Designing a minibinder for Helicobacter RsfS

The surface covered by this binder combined a sheet of greasy and charged side chains, loops rich in aspartate, and a neighboring helix. It belongs to RsfS, the ribosomal silencing factor of Helicobacter.

Target sequence: MQENRQEAIEVICQIIEDKKGEDIEIFNLKDTDYFVDFVVIATALIDRHAMALLEELKKQLKAKGESFFHIDEENPDWIVIDLGDIIVHLFTENQRKKFNLEEFLQKLLQEKERKDKNV

Starting binder, 80 residues: QISLEELIKLAKEEVRKLGKKQAKKLIRLVKVAEKYKNNEAFGPHYPSNYPRFRIYYEAVQFSKEEIQKVIEALEKELAQ

Here is the predicted structure of the unmutated complex.
């Protein structure tokens, strides 16, 4: 049951879109030094909305047989959902801008591209 | 706040929980901590209770020599 994890990512994105999450970004990190293969990042409007997104993700992903290695929901302005090879980050807008995880992931991808071209 | 021995213990527990592929990636992430100390992308709002991020975050607080001890301990654990 090896899978194309694209199906799982599509399900994750569909759930987030259906529940009005915004600004979904997907990072494929398989060939980088990062500790997971994929990162999905989305924006929730407020804390309660982030918790609603989390509950829907938990419900539907558990029904599809996904394993949850860890969920950090202590601070609803930044929720982390670890599926083992995929991490979903749910941010409020202000927290997303402040941490700017996208910038770090983009640098990691750019560094890998540069290294490959220099070979 | 965490001691080097406590970091090694936490990281070993995580290696034991992960599949082989993900444990190797965790070890690579600790190696990245040595290379990218002070990487501000993992700044003050990093979730401290998420084990794999916590291991990276704690590792960047230690010297390169201490981080190398963590790497060696984890590689030994994975080989068992």
């Amino acid at each position: 049951m090896q899978e194309n994890r694209q199906e799982a990512i599509e399900v994750i994105c569909q759930i987030i879109e259906d529940k009005k999450g915004e600004d979904i970004e997907i990072f494929n990190l398989k060939d980088t030094d990062y500790f997971v293969d994929f990162v999905v990042i989305a924006t929730a409007l407020i804390d309660r909305h982030a918790m609603a997104l989390l509950e829907e993700l938990k419900k539907q992903l558990k029904a599809k047989g996904e394993s949850f290695f860890h969920i950090d929901e202590e601070n609803p302005d930044w929720i982390v959902i670890d599926l083992g090879d995929i991490i979903v980050h749910l941010f409020t807008e202000n927290q997303r801008k402040k941490f700017n995880l996208e910038e770090f992931l983009q640098k990691l991808l750019q560094e890998k591209e540069r290294k490959d071209k220099n070979v | 706040q965490i001691s080097l021995e406590e970091l090694i213990k936490l990281a070993k527990e995580e290696v034991r929980k992960l599949g082989k592929k993900q444990a190797k990636k965790l070890i690579r992430l600790v190696k990245v901590a040595e290379k990218y100390k002070n990487n501000e992308a993992f700044g003050p709002h990093y979730p401290s209770n998420y084990p794999r991020f916590r291991i990276y975050y704690e590792a960047v607080q230690f010297s390169k020599e201490e981080i190398q001890k963590v790497i060696e301990a984890l590689e030994k654990e994975l080989a068992q």

Every structure here was predicted, and every outcome came from comparing computed interfaces rather than from measurement.

Initially, the binder's second and third helices gathered around target F35, while the loop between them reached across the sheet. Each trial modified the best design so far, and substitutions were carried forward only where stated.

1. Changing K to Y at position 35, A to L at 41 and P to Q at 51 ranked the design lower. The original residues had formed a salt bridge with target E111 and touched F104 and H70, respectively. The variant could not be placed reliably, leaving the cause unclear.

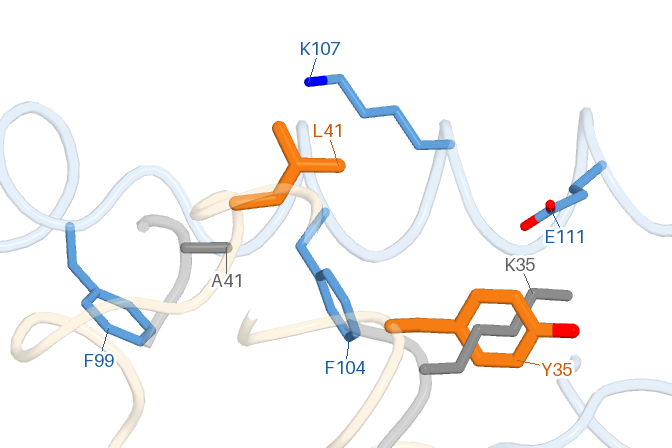
Binder substitutions K35Y and A41L near target F104 and E111, with old side chains gray, new ones orange and target residues blue. Throughout, dashed lines are the polar contacts of just the one model drawn; the description keeps to bonds found in a majority of the models.

2. With N to R at position 39, A to P at 41 and P to G at 47, the ranking was essentially unchanged. Binder N39 and A41 had rested against target F104, and P47 against W78 and V80. The new pose was too uncertain to show what replaced those contacts.

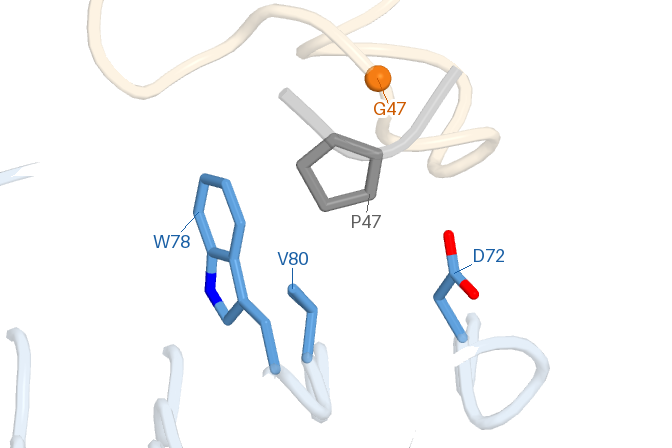
Binder P47G beside target D72, W78 and V80.

3. Q to D at position 22 and A to E at 41 scored about level with the start. Binder residue 41 left target F104, but binder R28 gained a salt bridge to D37, possibly compensating.

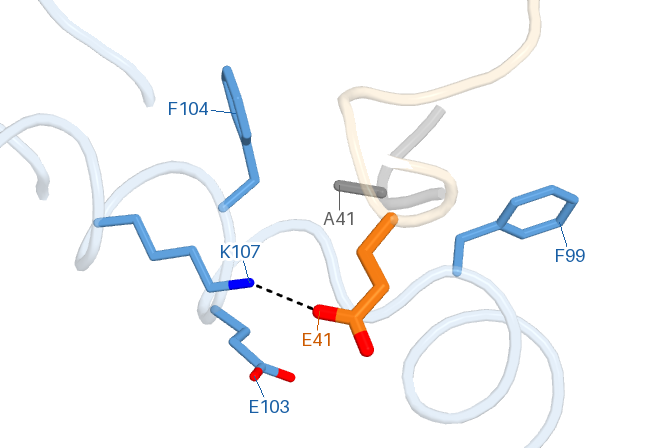
Binder A41E near target E103, F104 and K107.

4. Substituting L to P at position 18 and F to Q at 42 made little difference. These loop positions gave up hydrophobic packing against target F69, F99 and F104. The binder shifted, and new contacts, including its P44 against F104, may have offset the loss.

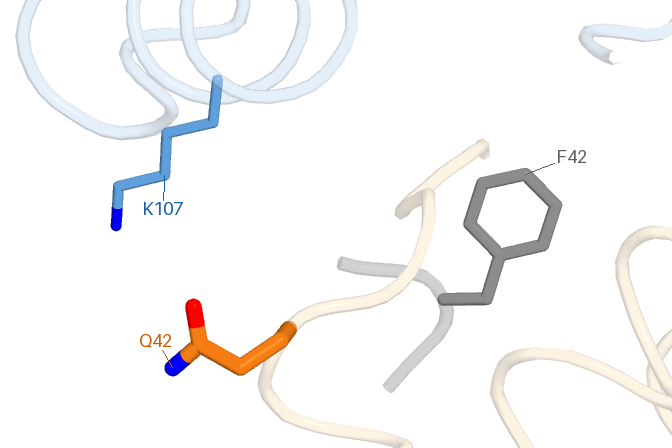
Binder F42Q with target K107.

5. K to R at position 25, Y to R at 36 and Y to N at 50 ranked far higher and were kept. In a shifted pose, binder R25 retained the salt bridge to target D37 and added a hydrogen bond to F35's backbone, as suits arginine's multiple donors. Further along the second helix, R36 met target F104. The smaller N50 released target V80 and I87, kept its hydrogen bond to D82 and gained a backbone hydrogen bond with H70. No single substitution could be credited.

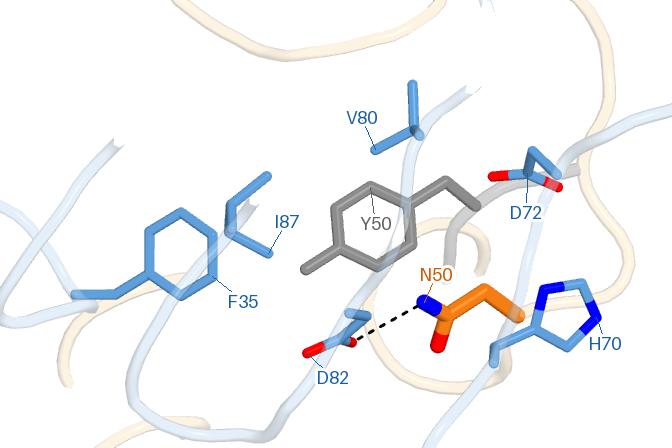
Binder Y50N among target H70, V80, D82 and I87.

6. After R to Y at position 36, N to D at 38 and N to S at 49, the design was predicted to bind more tightly, becoming the best design so far. The restored tyrosine, which originally only grazed target E111, now hydrogen-bonded to it and lay against both F104 and L108. Binder S49 turned glancing contacts with target H70 and D72 into hydrogen bonds, while residue 38 stayed off the interface.

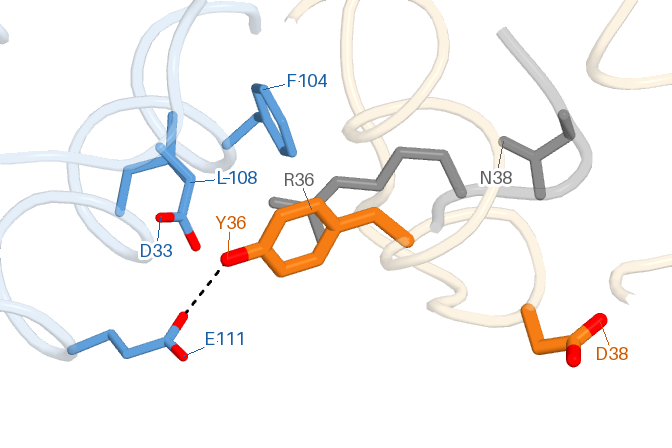
Binder R36Y and N38D, with target F104, L108 and E111.

7. The loop substitutions N to L at position 39, A to E at 41 and P to E at 44 scored far below the best design so far. Binder E41 gained a salt bridge to target K107, but binder Y46 lost V80 and S48 lost its hydrogen bond to D72. Extra negative charge may have suited this acidic surface poorly, although E41 had been tolerated in trial 3.

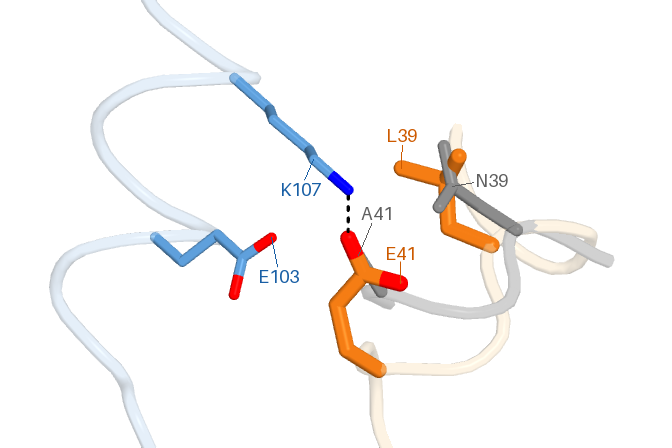
Binder A41E and N39L near target E103 and K107.

8. Pairing K to P at position 35 with N to Q at 50 ranked far lower. Binder K35 had formed salt bridges with target D33 and E111, and N50 had hydrogen-bonded to D82. No dependable pose emerged, but proline could have disrupted the second helix, and glutamine may have been too long for the polar site.

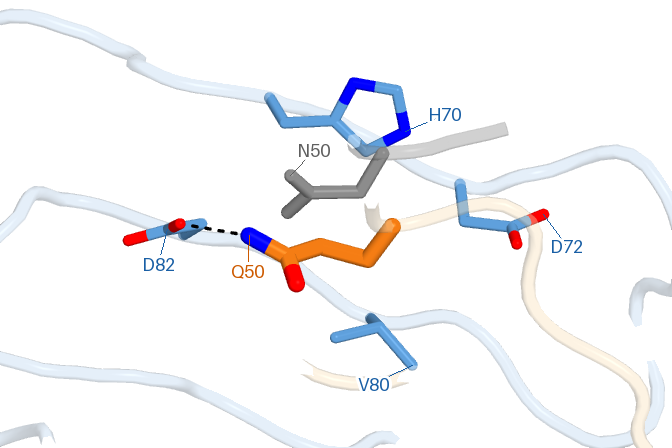
Binder N50Q beside target H70 and D82.

9. A variant with R to H at position 28, Y to M at 46 and N to Q at 50 was predicted to bind far more weakly. The shorter histidine lost arginine's hydrogen bonds to the backbone of target T32 and Y34. Methionine kept target V80 and H89 but left the aromatic W78 and F99, and glutamine missed the bond to D82. The pose also moved, so the damage may have been shared.

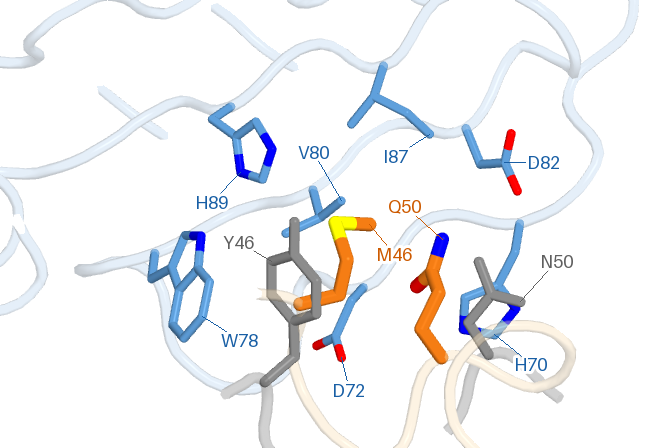
Binder Y46M and N50Q among target H70, W78, D82 and H89.

10. Y to A at position 36, R to Q at 52 and F to Y at 53 ranked lower. Alanine lost tyrosine's reach to target L108 and E111 and only brushed F104. In the third helix, neutral Q52 gave up the salt bridge to target D82. Binder R25 and Y53 engaged D82 in a shifted pose, apparently without making up the losses.

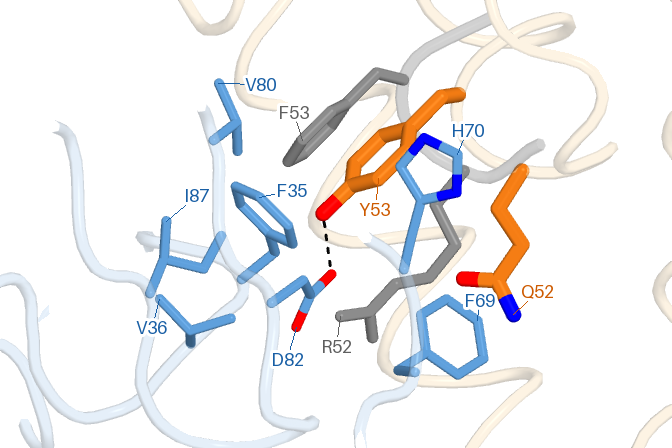
Binder F53Y and R52Q with target F35, F69 and D82.

11. The ranking held roughly steady with Q to E at position 22, P to V at 44 and R to L at 52. Binder E22 moved from target G84 to F69, V44 made no lasting contact, and L52 nestled against F35 and F69. Binder R25 left target D37 and took over R52's bonds to D82 and the G84 backbone, which may explain the tolerance.

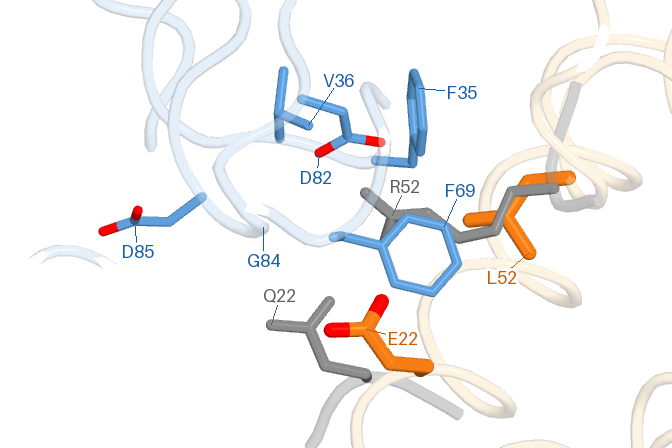
Binder R52L and Q22E near target F35, F69, D82 and G84.

12. Changing R to Q at position 25, R to K at 28 and S to T at 49 scored below the best design so far. Binder Q25 bonded to the target backbone but lacked the charge to pair with D37. K28 lost the hydrogen bond to target T32, and T49 the one to D72. Together they probably thinned the polar network.

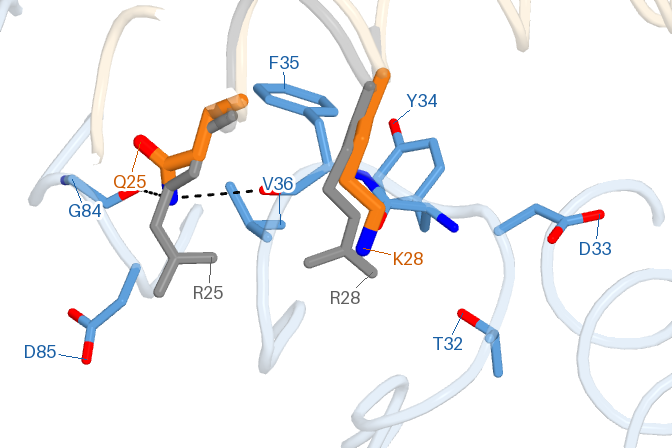
Binder R25Q and R28K along target T32, Y34, F35 and G84.

13. With R to L at position 25, S to K at 49 and R to I at 52, predicted binding was far weaker. The variant's placement was unreliable. Unlike in trial 11, neither arginine remained to pair with target D37 or D82, a plausible cause, though lysine also replaced a small hydrogen-bonding serine.

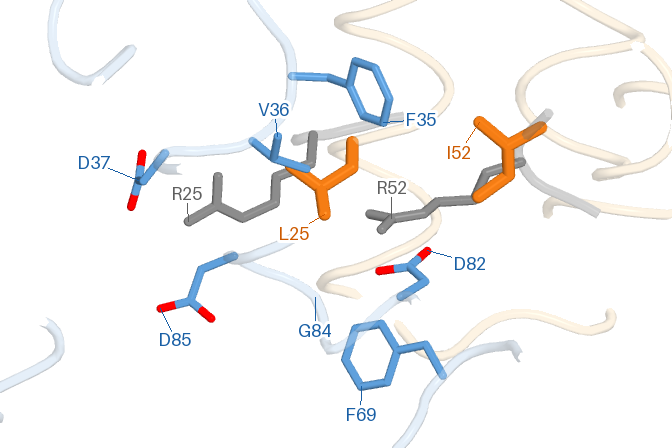
Binder R25L and R52I with target F35, D37 and D82.

14. K to E at position 21, Y to F at 46 and F to M at 53 ranked lower. Binder residue 21 had no stable contact either way. F46 kept target H89 but lost W78, V80 and F99, while M53 lost I87 and merely skimmed F35. Reduced hydrophobic packing was the likely cost.

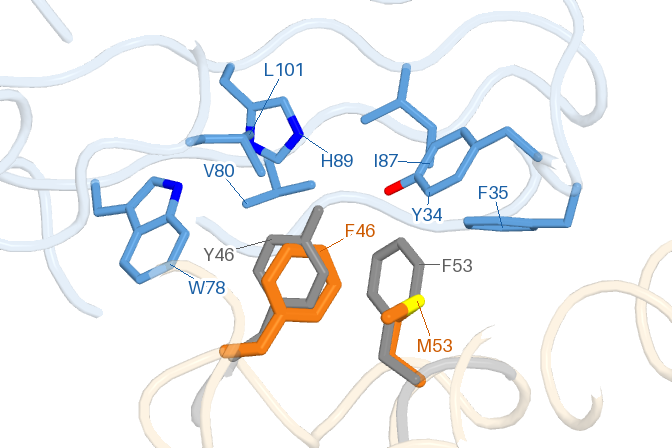
Binder Y46F and F53M among target F35, W78, I87 and H89.

15. E to I at position 40 and H to G at 45 scored above the best design so far and were carried forward. Neither position gripped the target before or after, so direct contacts did not explain the gain. Glycine may have let the loop resettle: binder P44 reached target F35 and F53 reached V80, although S49 lost its bond to D72.

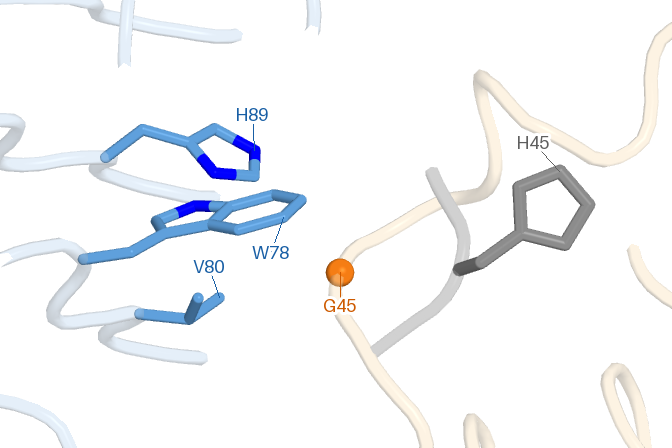
Binder H45G near target W78, V80 and H89.

16. Combining F to A at position 42, Y to R at 46 and P to G at 51 ranked higher, and these were kept too. Binder A42 left target F99 and N100, retained F104 and added a backbone hydrogen bond to Y34. R46 released target D72 and V80 but stayed against W78 and formed a salt bridge with D77, chemistry that suits a long, flat-tipped cation. G51 lost proline's faint touch on target H70. Their separate contributions remained unknown.

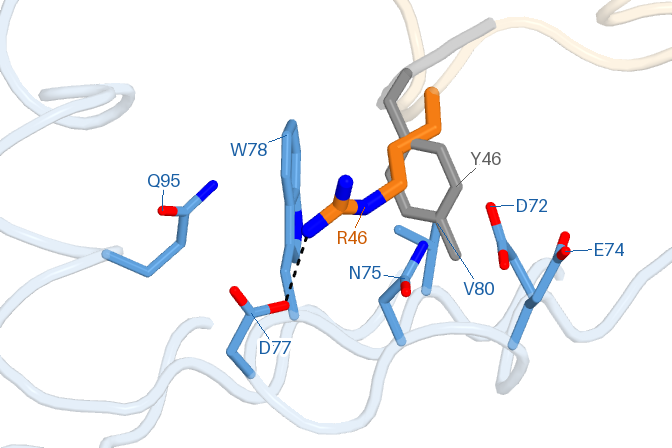
Binder Y46R beside target D72, D77, W78 and V80.

The design from trial 16 was the best overall, ranking far above the start with a confidently predicted interface.

Final binder: QISLEELIKLAKEEVRKLGKKQAKRLIRLVKVAEKYKDNIAAGPGRPSSNGRFRIYYEAVQFSKEEIQKVIEALEKELAQ

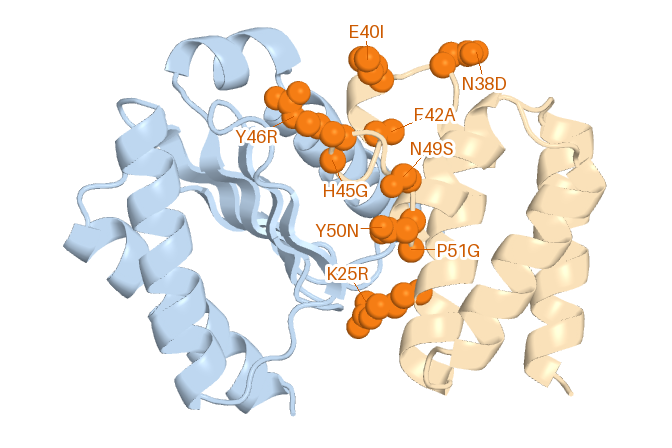
The final complex, with the target pale blue, the binder pale orange and side chains that differ from the start as orange spheres.

The predictions favored a binder that surrounded target F35 with nonpolar side chains (binder L29, P44 and F53) and met the nearby acids with arginines. Binder R25, R46 and R52 paired with target D37, D77 and D82, respectively, while R28 held the backbone of T32 and Y34. Tyrosine at binder position 36 suited the target helix bearing F104, L108 and E111. In the binder's loop, the favored designs had small residues at 42, 45 and 49, and asparagine at 50, although N50 was not among the final contacts.

The predictions argued against removing the arginines at 25 and 52 together, placing proline in the second helix, using glutamine at 50, adding several acids to the loop, or reducing Y36 to alanine or F53 to methionine. Because substitutions always came in groups, each of these preferences is an inference.